Changing a nanobody against an NTF2 domain-containing protein

Our target is an NTF2 domain-containing protein from Mesangiospermae: MDPDQVAKAFVEHYYTTFDANRTGLANLYQEGSMLTFEGQKIQGSQSIVAKLTSLPFAQCQHSITTVDCQPSGPAGGMLVFVSGNLQLAGEQHALKFSQMFHLMPTPSGSFYVLNDIFRLNYA

Our starting nanobody, numbered sequentially along its chain, is: EVQLVESGGGLVQPGGSLRLSCAASGFDIILYSMSWVRQAPGKGLEWIGRIGLFEPPDYNPSLKSLVTISRDNSKNTLYLQMNSLRAEDTATYYCARSEVGSYEFDYWGQGTTVTVSS

A model of the two together, with the target as the first chain:
């Protein structure tokens, strides 16, 4: 199994779903999942999706610049680090962002997001 | 070469349980959508369910309480656990591959036969 291929598939799925219909991300998070969004910590799938759907993004598009990936230990986890640009409708300039996902396997053989950290890059 | 080989079929008593395996070669199952499909004698194909990289397994509602789909990505193997088997579950069971987001199967196994009889 090639971790880089899995990471690229995840990143494509995540941001395509985010930009098209954020409620479709619900199955990616579980009760134990945590999102830190610009420093705000949010626990659990329902609260995480509620946060993402409440963002003032009438329309947005993520453009991915880099994806890095590492195995996160012996339990089959995977760290995915993303950098790119976020274009909001009505804004002249895209916002730069970084995002880290910690993917963990499920008992059925799928993956979910255990940890998610999002940061806008102002410099 | 892409190949899918089902195994684990056989004769089982009503009320029994059975686990079927689908060994994949020539591709990495983690990158695809994998399904189980069955065909009872003289009947059409019946989709059982599928598993994808990022979602829990999705099942035919009429079979959801009777089956569990999983995969072991390190062994490149798809599984179907069947419980409380009935005579009407007698069928040939196939595994099938599709691209993520597609319902069109591009490769099938040859099937393994399950017979539920006293």
């Amino acid at each position: 199994m090639d971790p880089d291929q899995v990471a690229k598939a995840f990143v494509e799925h995540y941001y395509t779903t985010f930009d098209a219909n954020r409620t479709g991300l619900a199955n990616l998070y579980q009760e134990g999942s945590m999102l830190t969004f610009e420093g705000q910590k949010i626990q659990g799938s329902q609260s995480i999706v509620a946060k993402l759907t409440s963002l003032p993004f009438a329309q947005c598009q993520h453009s991915i610049t880099t994806v890095d990936c590492q195995p996160s230990g012996p339990a089959g986890g995977m760290l995915v680090f993303v950098s790119g640009n976020l274009q909001l409708a009505g804004e002249q300039h895209a916002l730069k962002f970084s995002q880290m996902f910690h993917l963990m396997p499920t008992p059925s053989g799928s993956f979910y997001v255990l940890n998610d950290i999002f940061r806008l890059n102002y410099a | 070469e892409v190949q899918l080989v089902e195994s684990g079929g056989g004769l089982v008593q009503p009320g029994g349980s059975l686990r079927l395996s689908c060994a994949a070669s020539g591709f990495d199952i983690i990158l695809y959508s994998m399904s189980w499909v069955r065909q009872a004698p003289g009947k059409g194909l019946e989709w059982i369910g599928r598993i994808g990289l990022f979602e829990p397994p999705d099942y035919n509602p009429s079979l959801k309480s009777l089956v569990t789909i999983s995969r072991d990505n390190s062994k490149n193997t798809l599984y179907l656990q069947m419980n409380s088997l009935r005579a009407e579950d007698t069928a040939t069971y196939y595994c099938a591959r599709s691209e993520v987001g597609s319902y069109e199967f591009d490769y099938w196994g040859q099937g393994t036969t399950v017979t539920v009889s006293s």

Every structure and binding outcome here comes from computation, and none from measurement.

We begin with I51N in the binder's CDR2 loop, where the isoleucine rests against the target's S108. With this change present, the binder's hold is predicted to loosen. No reliable bound structure emerges, so we can only suspect that the lost nonpolar contact matters. The starting sequence remains our parent, the best design so far.

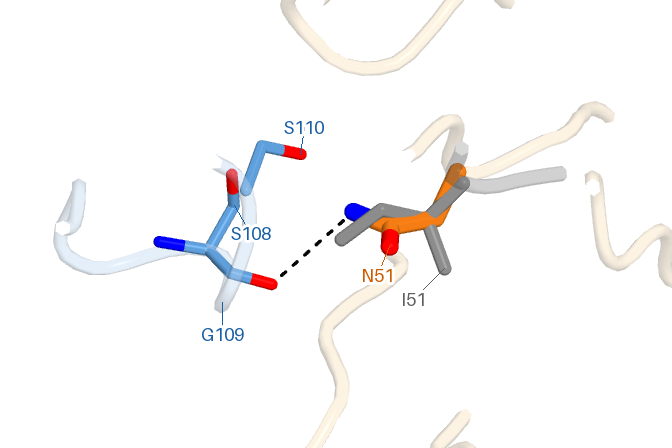
I51N near target S108, G109 and S110, with the old side chain gray, the new one orange and the target's residues blue. The close-ups each come from a single predicted structure, whose polar contacts are dashed; the discussion ignores those that don't recur across predictions.

Next comes P56H, replacing a CDR2 proline that touches the target's N27. The modelled interaction loses strength against the parent. The binder's placement is uncertain, but proline restricts the backbone, and histidine may leave the loop less well shaped.

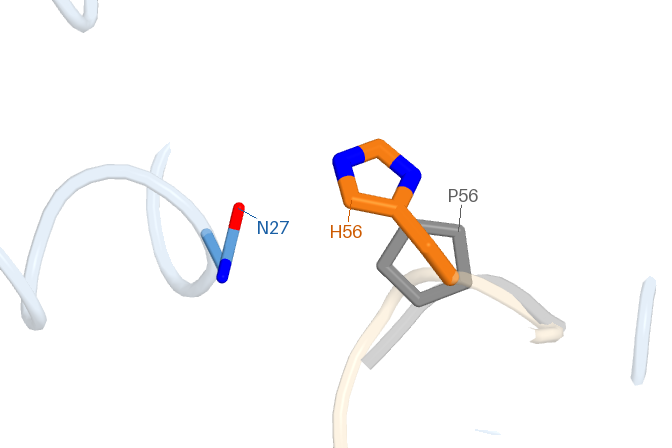
P56H beside target N27.

E55D shortens a CDR2 glutamate whose backbone hydrogen-bonds to the target's S110. Predicted recognition is about equal to the parent's. Aspartate keeps both the bond and the negative charge, so the extra length seems dispensable. We stay with the parent.

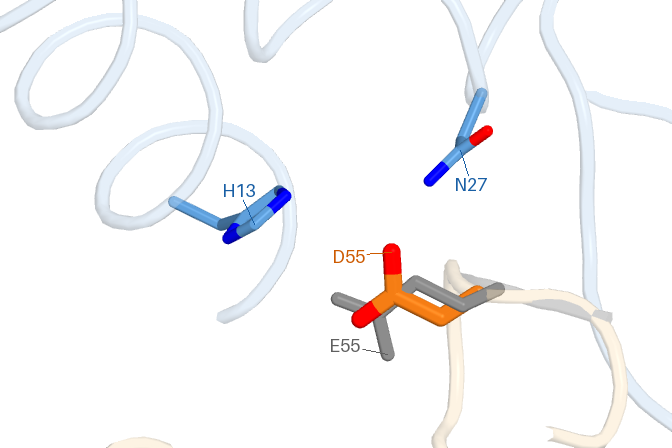
E55D with target H13 and N27.

Now take D28W, L31H and F54N together. In CDR1, D28 grazes the target's M1 and D2, and L31 lies against its Q5 and V6. In CDR2, F54 nestles among the target's helical residues A9, F10, H13 and L28. This design is expected to bind far less avidly. It finds no dependable pose; losing the phenyl ring is a plausible cause, though we cannot separate the changes.

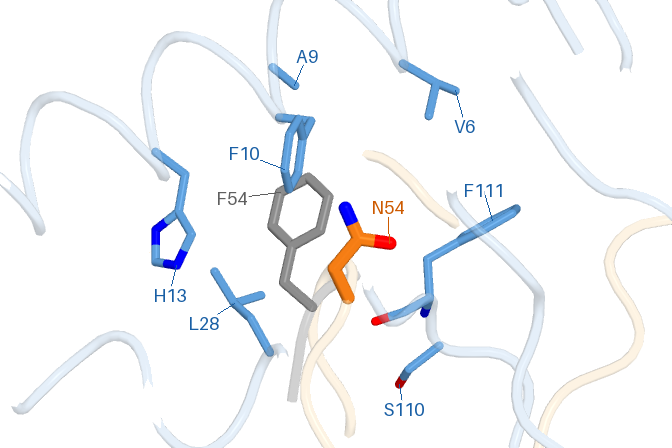
F54N, laid onto the parent's pose, among target A9, F10, H13 and L28.

Another design combines I51Y, F54L and P57Q, all in CDR2. Both I51 and P57 touch the target's S108, while F54 sits against those helices. According to the prediction, the binder becomes much worse at holding the target, and its position is unresolved. Leucine is still hydrophobic but may be a poor substitute for a flat ring, although either companion change could be responsible.

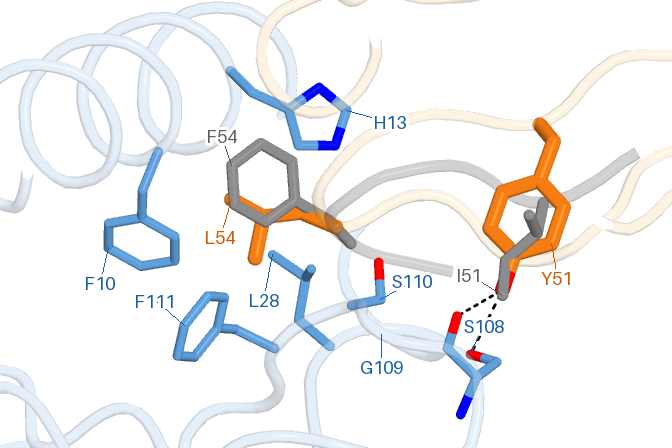
F54L and I51Y with target F10, H13, L28 and S108.

Consider I30N, F54Q and P57Y. The CDR1 residue I30 contacts the target's M1, V6 and F111, while F54 meets the helices and P57 meets target S108. With these changes, the hold is predicted to weaken. We have no trustworthy structure, but putting polar amides against a largely nonpolar surface could account for it.

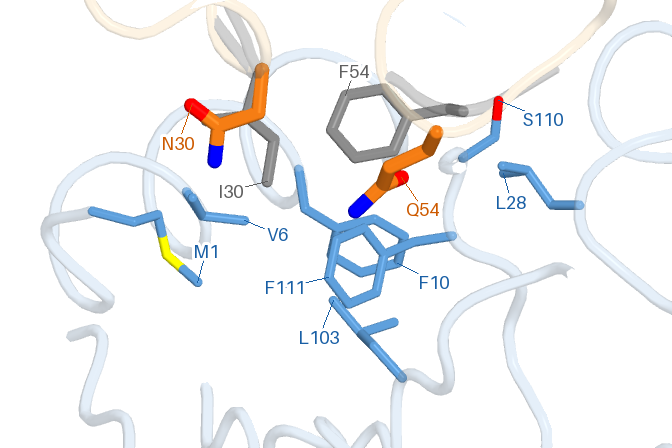
F54Q and I30N, laid onto the parent's pose, with target M1, V6, F10, L28 and F111.

Still working from the starting sequence, we come to L31H, S33A and I51N. L31 touches the target's Q5 and V6, S33 in CDR1 has no lasting contact, and I51 touches target S108. The computed interaction gains strength, and this becomes the parent.

N51 now hydrogen-bonds to the backbone of target S108, and H31 just brushes target A9. The target's M1 trades the binder's I30 for N73, I30 also leaves target F111, and the binder's R71 loses its hydrogen bond to target G109. Remember that I51N alone did worse. Its effect may depend on its companions, or they may outweigh it; no single change earns the credit.

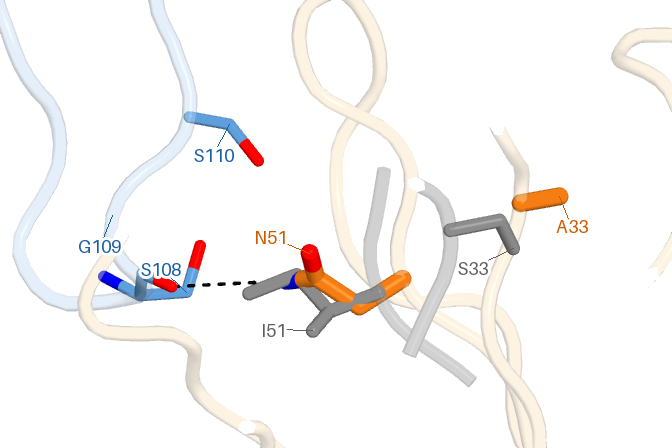
I51N and S33A with target S108, G109 and S110.

On this parent, P57R replaces the proline lying against the target's S108. Predicted recognition is poorer. Arginine still touches that serine, but the binder loses the hydrogen bonds from N51 to target S108 and from E55 to target S110. Perhaps proline holds the loop where those bonds can form.

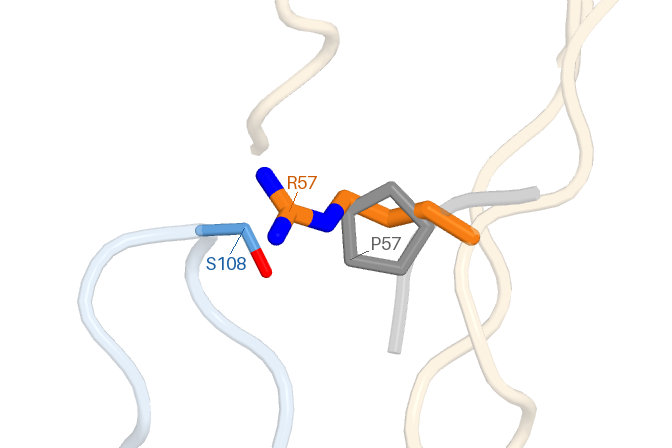
P57R beside target S108.

F54Y adds a hydroxyl to the ring surrounded by the target's A9, F10, H13, L28 and F111. The binder is expected to bind far less avidly, and no convincing pose is found. This time position 54 changes alone, which suggests a snug, mostly nonpolar pocket with no room or hydrogen-bond partner for a hydroxyl.

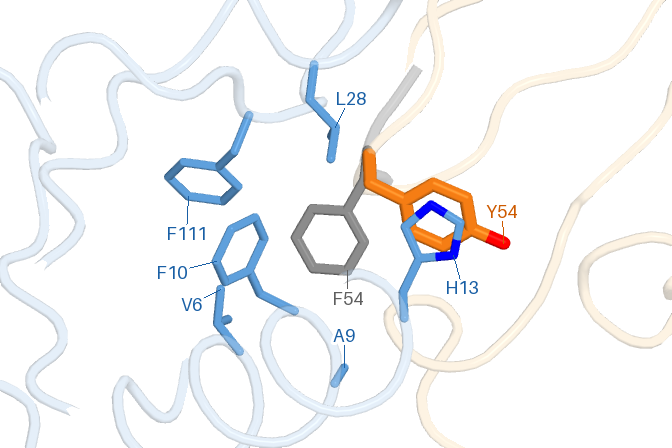
F54Y among target A9, F10, H13, L28 and F111.

What about I30F? In this parent, the isoleucine leans on the target's Q5. The prediction makes the binder worse at holding the target. Phenylalanine reaches the target's M1 and A9 instead, reasonable partners for a ring, so the contacts alone do not explain the loss.

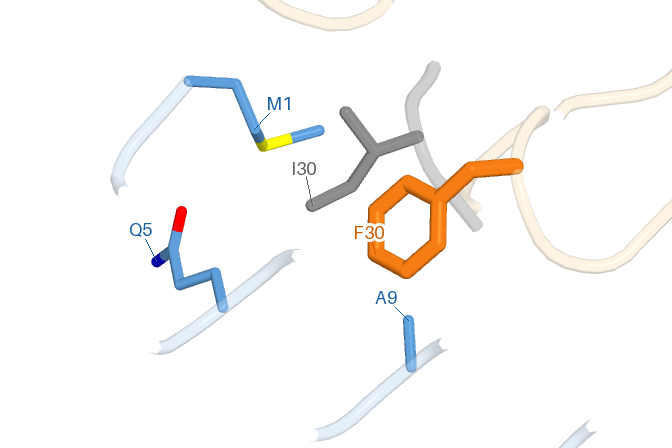
I30F with target M1, Q5 and A9.

E55D, P56T and P57H alter consecutive CDR2 residues that meet the target's S110, N27 and S108, respectively. With all three present, the predicted hold loosens sharply, and the binder has no settled placement. Since E55D was tolerated earlier, suspicion falls on the loss of both prolines.

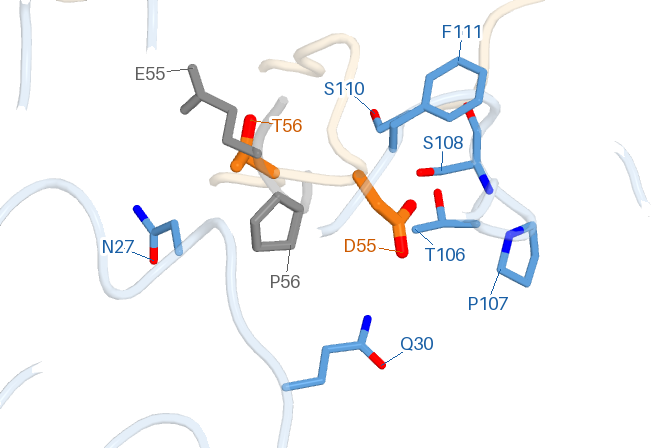
P56T and E55D, laid onto the parent's pose, with target N27, S108 and S110.

Next are I30Y, L53T and P56W. I30 touches the target's Q5 and P56 its N27, while L53 in CDR2 both packs against target F111 and pairs with it backbone to backbone. The modelled interaction loses a great deal of strength.

Yet new contacts appear. Y30 reaches target M1 and A9, and W56 makes a backbone hydrogen bond with target N27 while spreading over Q30, T106, P107 and Y112. T53 keeps only the backbone bond. Meanwhile, the binder's G52 loses its bond to target S110, and F54 slips off target L28. The added contacts may come at the expense of the central fit.

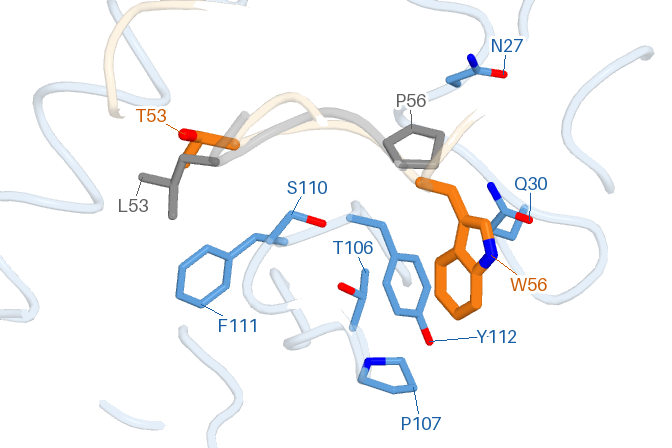
P56W and L53T with target N27, Q30, T106, P107, F111 and Y112.

L53I, by itself, moves the branch point of that leucine beside the target's F111. Predicted recognition improves, giving us a new parent. Isoleucine keeps both the packing and the backbone bond, and the binder's D28 gains a hydrogen bond to target Q5. A small adjustment in how the loops sit may be responsible.

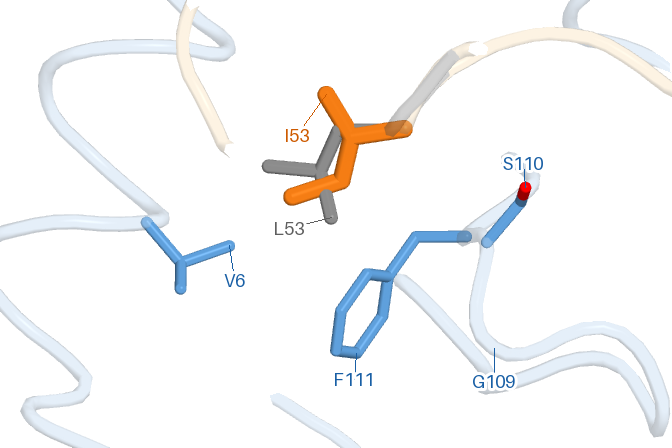
L53I with target V6, G109, S110 and F111.

E55N puts a neutral amide in place of the glutamate whose backbone bonds to the target's S110. We can expect much less avid binding, and the bound arrangement is unclear. Similarly sized aspartate was tolerated on an earlier parent, so charge may matter, although a backbone contact does not tell us why.

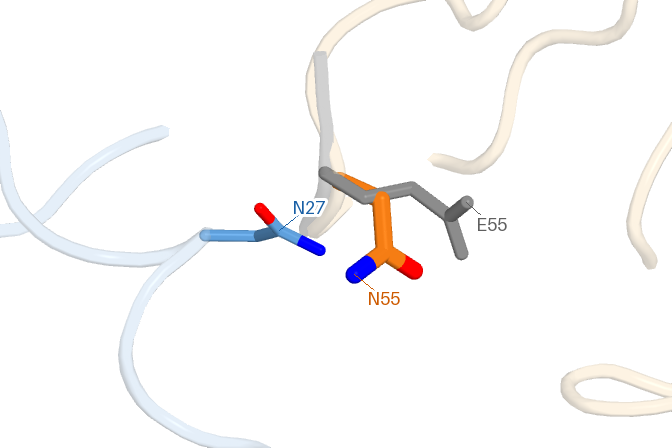
E55N beside target N27.

I53A trims the isoleucine that packs against the target's F111 and bonds to its backbone. According to the prediction, the binder gets better at holding the target, so we keep the change. Alanine retains the bond and gives up the packing. The binder's I30 moves from target Q5 to V6 and A9, and H31 settles against target A9, while D28 loses its bond to target Q5 and F54 leaves target V6. Both isoleucine and alanine improve on leucine, perhaps because leucine's particular shape hinders the seating of the loops.

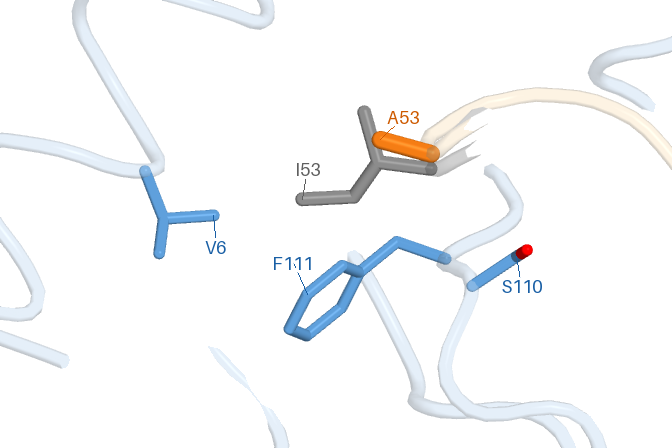
I53A with target V6, S110 and F111.

That gives us the best design overall, carrying L31H, S33A, I51N and L53A, and predicted to bind far better than the start: EVQLVESGGGLVQPGGSLRLSCAASGFDIIHYAMSWVRQAPGKGLEWIGRNGAFEPPDYNPSLKSLVTISRDNSKNTLYLQMNSLRAEDTATYYCARSEVGSYEFDYWGQGTTVTVSS

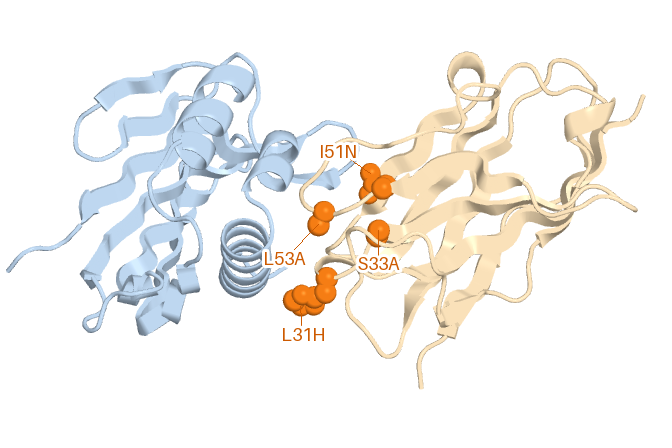
The final complex, with the target pale blue, the binder pale orange and the side chains that differ from the start as orange spheres.

So what does this target want? The predictions favor phenylalanine at binder position 54, set among the target's A9, F10, H13, L28 and F111. Around it, the backbones of binder G52, A53 and E55 bond to target S110 and F111, while framework residues R71 and N73 secure target S108 and G109.

In the binder, they also favor a small alanine at 53, an acidic residue at 55, prolines at 56 and 57, and isoleucine at 30, with H31, A33 and N51 supported only as a set. They argue against a hydroxyl on the ring at 54, an aromatic residue at 30, asparagine at 55, and replacing either proline, even when the replacement touches more of the target.